Client: My target is a DUF6922 domain-containing protein from unclassified Candidatus Rokubacteria, possibly just one domain of it. Its sequence is: MTPACYHALSVSLPATLHPLFWDCQPEDLDPEAHAPFILERVLEYGTLAGARWALGTYGPDRVAVFLRTRGTRTLSRKTLAFWTLLLGLEDEACFEKSSLDHSRRFWNY

The binder is a nanobody, and its starting sequence is: QVQLVESGGGLVQAGGSLRLSCAASGFTVSRADMYWYRQAPGKEREWVAAIFKIGGSTEYADSVKGRFTISRDNAKNTVYLQMNSLKPEDTAVYYCYVWLGRKYWGQGTQVTVSA

Predicted complex (target, then binder):
């Protein structure tokens, strides 16, 4: 599981976050070039300190763009609900429960 | 002082194209993440597109992906939204937006797409 990481030109990912990237060399991650991958891991599996780092590094508006795009497909429902509430996005149509169920292609009849 | 001024809106037939401009002053667009939002009558403002400061990577709302392109001209300190294959549901006021320690919005430019 090695090809998921991309060579980074300037890496400032804190060492405390490295365990979240078990399938690559965290030193090769560039927070700008690999932002969607880093956000997916940090928001889903990180601690509160990781969440603070993500918000400080990317800002709430860029995190919101991630939630609206890749986050709707890749984050667990609990994680997505937490972050949409935290950022005040819960009323947006793409975060409604029925929309999330259809976009994930998981449903029970 | 930070200011965003949108222009380029207008009336266009469905299937047509428009290019919106957002002239920025008081900061350098290449050093900020820049966003387009829109608001249709009676609806909440919704995110449309983003261009990020490093690498110029871009993201789009699903409703416009493949039809709209965000870009910037650093020499003119201006962000653009090229809108192709326009549909009546694209009718809205379009706003340029940036966060620089506080929220900054432009005044908006009206886009009307007729059937």
């Amino acid at each position: 599981m090695t090809p998921a990481c991309y060579h980074a030109l300037s890496v400032s990912l804190p060492a405390t976050l490295h365990p979240l990237f078990w399938d690559c060399q965290p030193e090769d991650l560039d927070p700008e070039a690999h932002a969607p991958f880093i956000l997916e891991r940090v928001l889903e599996y990180g601690t509160l300190a990781g969440a603070r780092w993500a918000l400080g590094t990317y800002g709430p508006d860029r995190v919101a763009v991630f939630l609206r795009t890749r986050g709707t497909r890749t984050l667990s429902r609990k994680t997505l609900a937490f972050w949409t509430l935290l950022l005040g996005l819960e009323d947006e149509a793409c975060f409604e429960k029925s929309s999330l169920d259809h976009s994930r292609r998981f449903w029970n009849y | 002082q930070v200011q965003l001024v949108e222009s380029g809106g207008g009336l266009v037939q469905a299937g047509g194209s428009l290019r919106l401009s957002c002239a920025a002053s008081g900061f350098t667009v290449s050093r900020a993440d820049m966003y387009w939002y829109r608001q249709a009558p009676g609806k909440e403002r919704e995110w449309v597109a983003a261009i990020f400061k490093i690498g110029g990577s871009t993201e789009y709302a699903d409703s416009v992906k493949g039809r709209f392109t965000i870009s910037r001209d650093n020499a003119k300190n201006t962000v653009y939204l090229q809108m192709n294959s326009l549909k009546p549901e694209d009718t809205a006021v379009y706003y340029c937006y940036v966060w620089l320690g506080r929220k900054y919005w432009g005044q908006g430019t009206q886009v009307t797409v007729s059937a």

How does it sit on the target?

Consultant: All structures and binding changes here are computed predictions, not measurements. Residues are numbered sequentially along each chain, with no antibody numbering scheme.

The nanobody lies against a helical stretch of the target. Its Tyr35, in CDR1, rests on the target's Asp61 and Val65 and hydrogen bonds to the backbone of Arg62. Framework residue Trp47 covers the target's Val65, Arg68 and Thr69. In CDR2, Phe52 lies against Arg62 and Val65, Glu59 also meets Val65, and Ile54 reaches Glu32 in a target loop. From CDR3, Tyr97 touches the target's Asp61 and hydrogen bonds to it. This design is our reference until a variant improves on it.

Client: Take the binder's Tyr35, which touches the target's Asp61, Arg62 and Val65. Does Y35S bring about stronger binding than the reference has?

Consultant: No, predicted binding weakens sharply. The variant has no reliable placement on the target, so I can't describe new contacts. Serine keeps a hydroxyl but holds it close to the main chain. It probably can neither reach the target's backbone nor cover the surface the ring does.

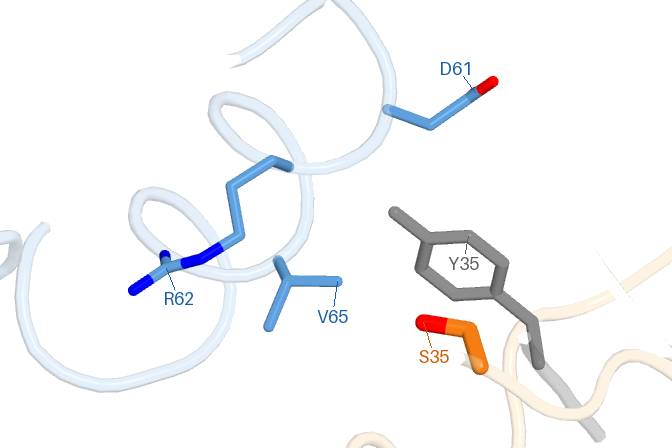
Y35S is shown near the target's Asp61, Arg62 and Val65, with the old side chain in gray, the new one in orange and target residues in blue. Each close-up shows one of several predicted models, with close polar atoms joined by dashes; the description keeps to bonds found in a majority of the models.

Client: The binder's Phe52 lies against the target's Arg62 and Val65. So if I introduce F52L, does binding go down?

Consultant: Yes, it is predicted to drop a long way, and the arrangement of the complex becomes uncertain. Leucine is hydrophobic too, but it lacks a flat face. A ring can lie along an arginine side chain while also covering a valine, which may be what this spot requires.

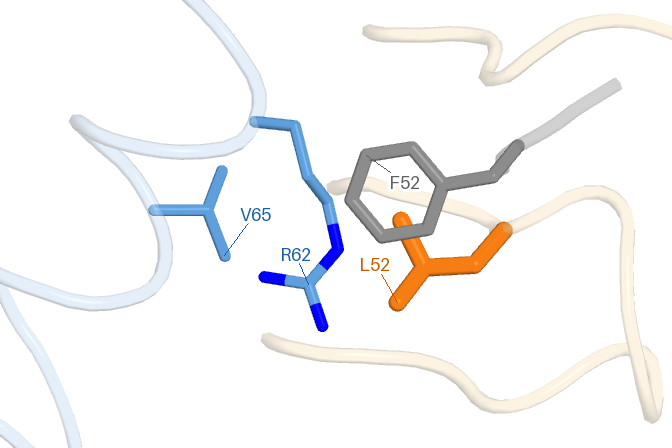
F52L is shown with the target's Arg62 and Val65.

Client: Ile54 in the binder touches the target's Glu32. Can I order I54V without worrying about losing binding?

Consultant: Yes, predicted binding holds about steady. Valine still rests against Glu32, so the extra methyl group of isoleucine seems to contribute little. With no clear gain, the reference keeps Ile54.

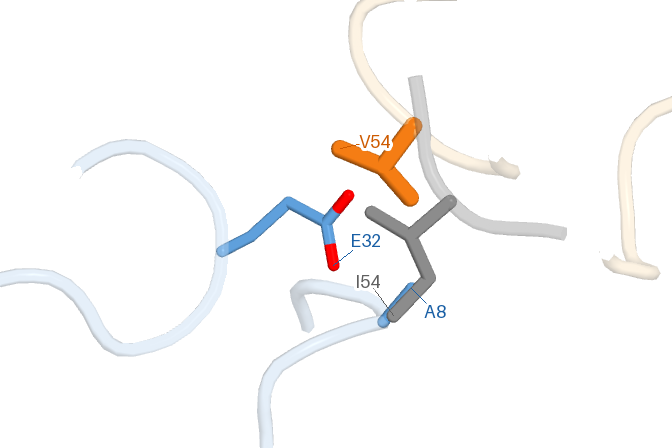
I54V is shown with the target's Ala8 and Glu32.

Client: Back to the binder's Phe52, over the target's Arg62 and Val65. Does F52R weaken the interaction?

Consultant: Yes, the modelled interaction is far weaker, and no dependable binding arrangement emerges. The mutation would put a positive charge beside the target's own Arg62 and take a nonpolar ring away from Val65. Either could plausibly hurt.

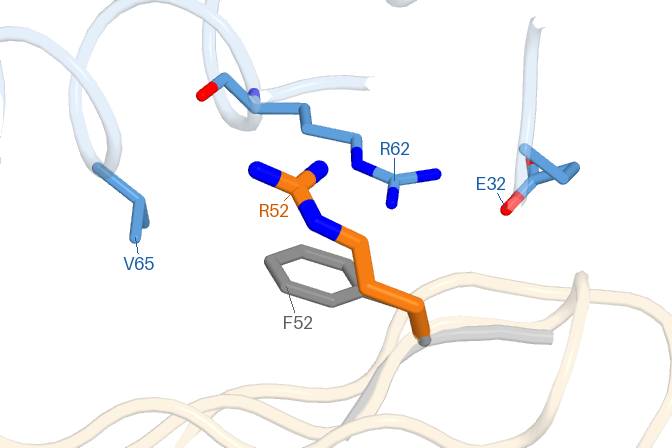
F52R is overlaid on the earlier design's pose, with the target's Glu32, Arg62 and Val65.

Client: The binder's Tyr35 hydrogen bonds to the target's Arg62 backbone, besides touching Asp61 and Val65. Is Y35N likely to be harmful to binding?

Consultant: Yes, it is predicted to be very harmful. The nanobody no longer settles convincingly on the target. Asparagine can make hydrogen bonds, but it is much shorter than tyrosine, so I suspect it shares serine's lack of reach and bulk.

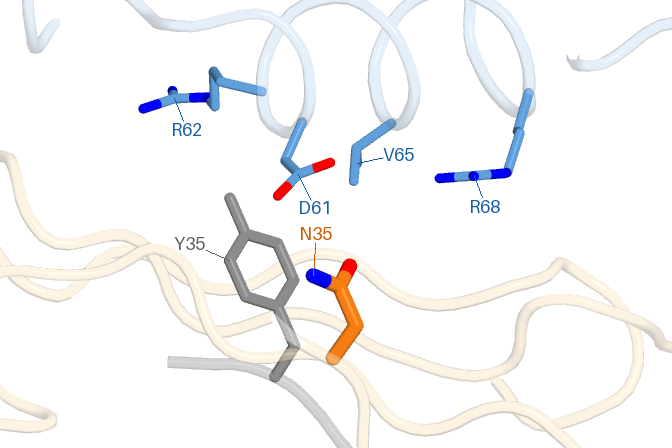
Y35N is shown with the target's Asp61, Arg62, Val65 and Arg68.

Client: What about the binder's Ala50 in CDR2? Could you give me your verdict on A50L: a help, a hindrance, or neither?

Consultant: Ala50 only grazes the target's Val65, and the mutation comes out as a major hindrance to predicted binding. There is no trustworthy pose to inspect. A light contact need not mean spare room, though. Tyr35, Trp47 and Phe52 of the binder all converge on that same valine, and leucine may crowd them.

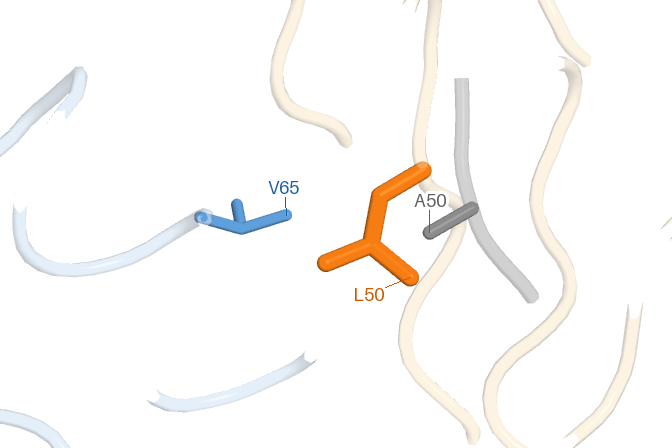
A50L is shown with the target's Val65.

Client: Does F52V, replacing the binder's ring against the target's Arg62 and Val65, bring about stronger binding?

Consultant: No, computed binding falls steeply, leaving the nanobody's position in doubt. Valine is short and branches next to the backbone, so it probably leaves much of the ring's space empty.

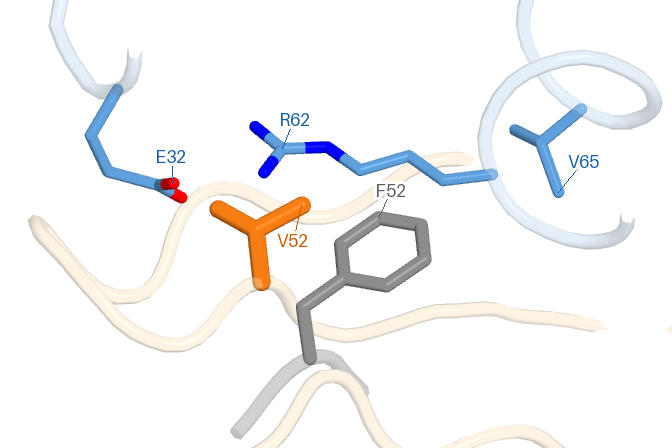
F52V is shown with the target's Glu32, Arg62 and Val65.

Client: And if I introduce F52I at that same contact with Arg62 and Val65, does binding go down?

Consultant: Yes, a large drop is predicted, again without a credible docked structure. Isoleucine has a carbon more than valine, yet it fails as leucine does. That suggests hydrophobicity alone is not enough here, and that size or flatness matters.

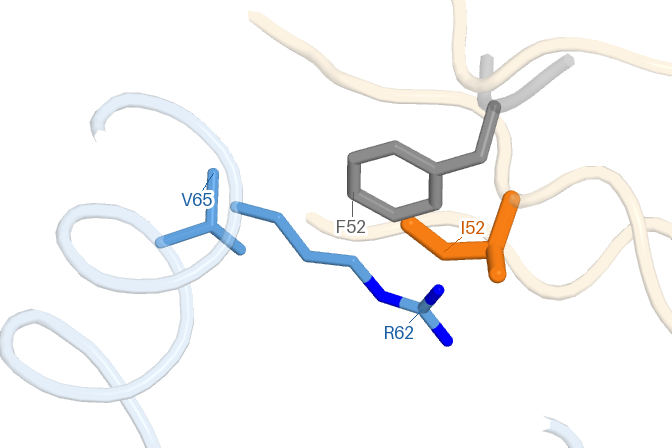
F52I is shown with the target's Arg62 and Val65.

Client: Can I order L100Q, in the binder's CDR3, without worrying about losing binding?

Consultant: Leu100 has no consistent contact with the target, and yes, predicted binding improves. Gln100 has no lasting contact either, so the interface doesn't explain the gain. A polar side chain may suit an exposed loop position better, but that is conjecture. This variant becomes the reference, and Gln100 carries forward.

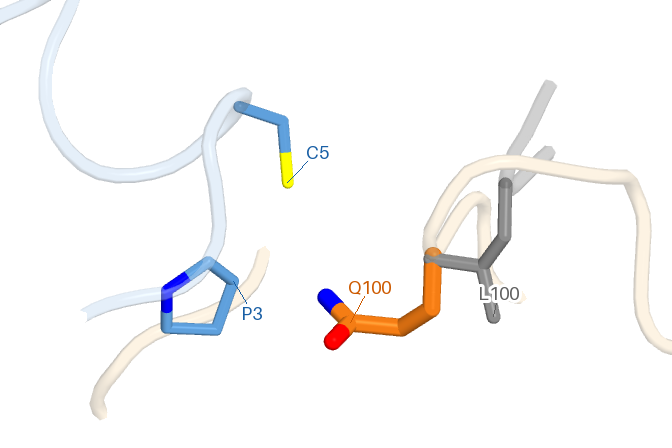
L100Q is shown with the target's Pro3 and Cys5.

Client: In this reference the binder's Tyr35 still meets the target's Asp61, Val65 and Arg62 backbone. Does Y35Q weaken the interaction?

Consultant: Yes, it weakens the predicted interaction greatly, and no well-defined complex results. Glutamine reaches farther than serine or asparagine, but it is flexible and has no ring. The site seems to need a broad, rigid side chain that also places a hydrogen-bonding group at its tip.

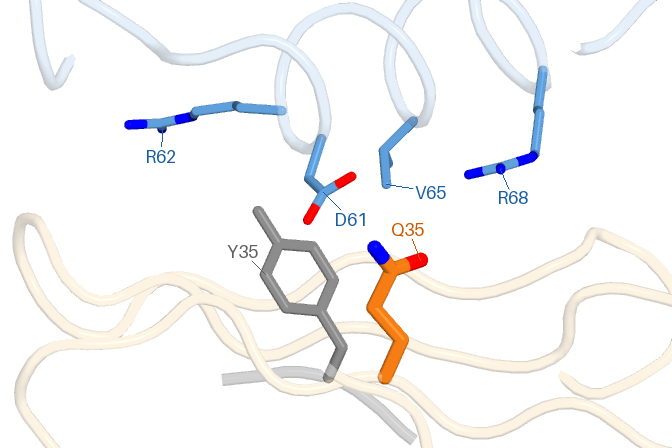
Y35Q is shown with the target's Asp61, Arg62, Val65 and Arg68.

Client: The binder's Phe52 is still on the target's Arg62 and Val65. Is F52Y likely to be harmful?

Consultant: No, it is predicted to be about neutral. Tyr52 stays against Arg62, although the contact with Val65 drops out. Since tyrosine is tolerated where leucine, isoleucine, valine and arginine are not, an aromatic ring beside Arg62 looks like the important feature. The hydroxyl brings no evident benefit, so Phe52 stays.

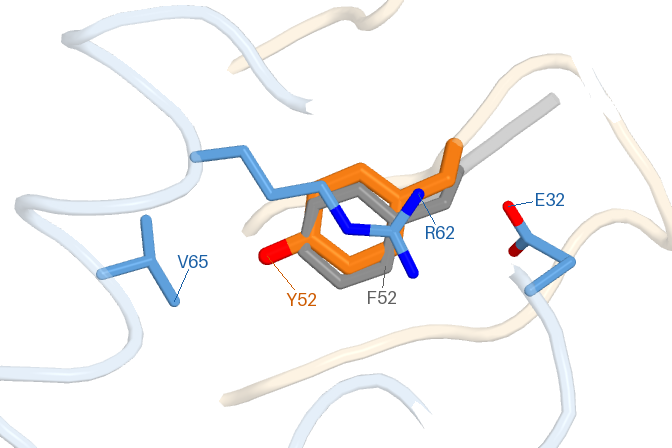
F52Y is shown with the target's Glu32, Arg62 and Val65.

Client: What is your verdict on I54G in the binder: a help, a hindrance, or neither?

Consultant: In the current reference, Ile54 rests on the target's Tyr6, rather than on Glu32 as at the start. Removing its side chain is a big help to predicted binding.

Gly54 itself keeps no regular contact with the target. Its neighbour in the binder, Lys53, now lies against the target's Glu32 and forms a salt bridge with it, while also coming near the like-charged Arg62. Glycine's small size and backbone freedom probably let CDR2 adjust so that the lysine can reach. That would fit the earlier result with valine, which is branched like isoleucine and changes little. The reference now carries both Gly54 and Gln100.

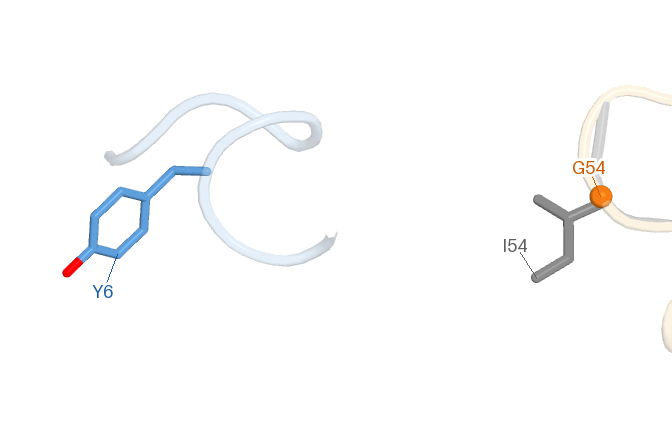
I54G is shown with the target's Tyr6.

Client: On this background, the binder's Phe52 again touches the target's Arg62 and Val65. Does F52L bring about stronger binding here?

Consultant: No, predicted binding is much weaker. This time there is a pose to read, and Leu52 only brushes Arg62 and loses Val65. That supports the idea that leucine can't reproduce the ring's broad contact, even with the changes elsewhere.

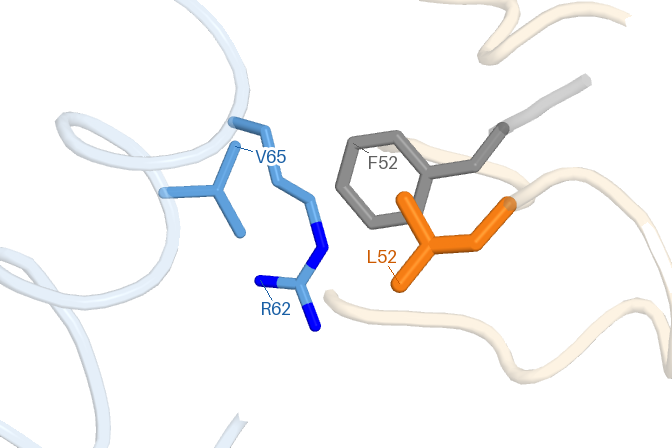
F52L, made in the reference carrying Gly54 and Gln100, is shown with the target's Arg62 and Val65.

Client: The binder's Tyr35 keeps its contacts with the target's Asp61, Arg62 and Val65. If I introduce Y35S now, does binding go down?

Consultant: Yes, it drops heavily in the prediction, and the nanobody again has no clear seat on the target. The gains from the other mutations apparently can't make up for losing this ring and its hydrogen bond.

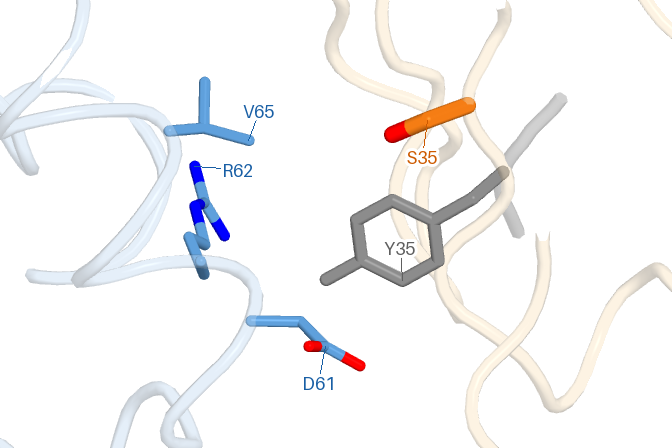
Y35S, made in the reference carrying Gly54 and Gln100, is shown with the target's Asp61, Arg62 and Val65.

Client: The binder's Tyr97 rests on the target's Asp61 and hydrogen bonds to it. Can I order Y97K without worrying about losing binding?

Consultant: No, binding is expected to drop, though less severely than with the Tyr35 mutations. Lys97 touches Asp61 and forms a salt bridge with it. The binder's Tyr37 also gains a hydrogen bond to Asp61, and its Trp99 meets the target's Pro60.

Those contacts alone don't account for a loss. Perhaps immobilizing a flexible lysine and stripping water from its charge costs more than the salt bridge returns. The reference keeps Tyr97.

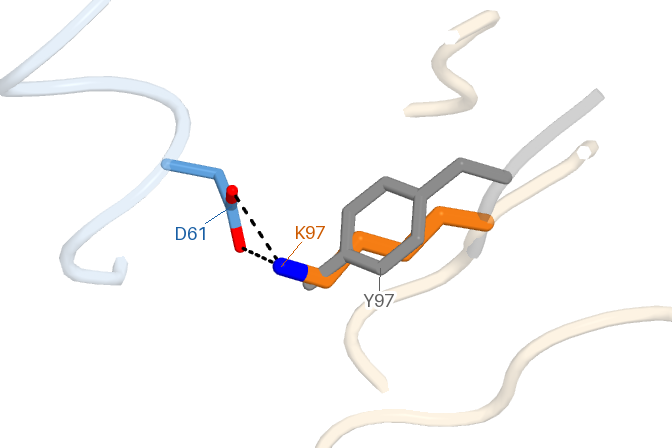
Y97K is shown with the target's Asp61.

Client: The binder's Ala50 makes only glancing contact with the target's Val65. Does A50E weaken the interaction?

Consultant: Yes, the computed interaction is far weaker, with no pose I can rely on. Glutamate would bring both bulk and charge up to a nonpolar side chain. Because uncharged leucine fails too, limited space is the simplest inference that covers both.

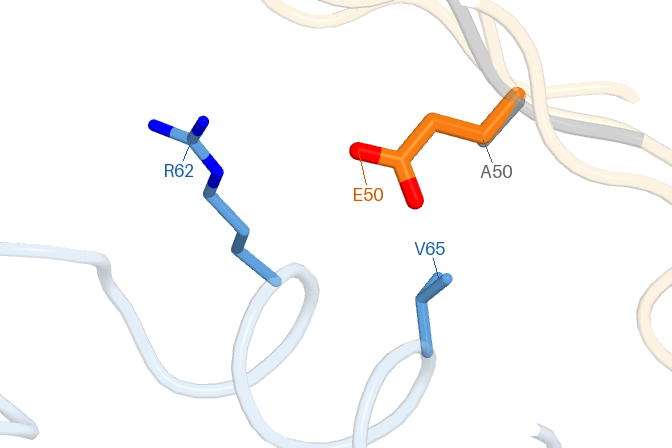
A50E is shown with the target's Arg62 and Val65.

Client: Which design comes out best overall?

Consultant: The one with L100Q and I54G. Its predicted binding is far better than the starting design's, and its interface is modelled with confidence. Its sequence is: QVQLVESGGGLVQAGGSLRLSCAASGFTVSRADMYWYRQAPGKEREWVAAIFKGGGSTEYADSVKGRFTISRDNAKNTVYLQMNSLKPEDTAVYYCYVWQGRKYWGQGTQVTVSA

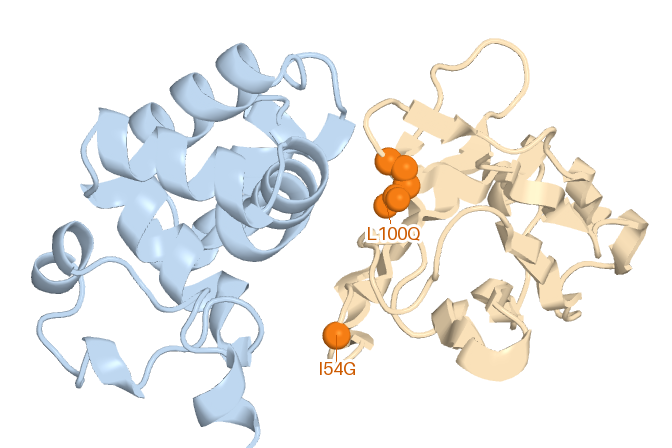
The whole final complex is shown with the target in pale blue, the binder in pale orange and the side chains that differ from the start as orange spheres.

Client: So what does this target want from a binder?

Consultant: The predictions favor aromatic side chains against the target's helical patch of Asp61, Arg62 and Val65. In the binder, that means tyrosine at 35, for its ring and its hydrogen bond to the target's backbone, and phenylalanine or tyrosine at 52, against Arg62. Tyrosine at 97 suits Asp61 better than lysine does. Trp47 and Glu59 also contact the target, but no variant tests their importance.

They also favor a small alanine at 50, and glycine at 54, which appears to let the binder's Lys53 pair with the target's Glu32. Glutamine is preferred to leucine at 100, for reasons the contacts don't reveal.

They argue against smaller polar residues at 35, aliphatic residues or arginine at 52, and added bulk at 50. They also caution against giving up a well-placed ring just to gain a salt bridge.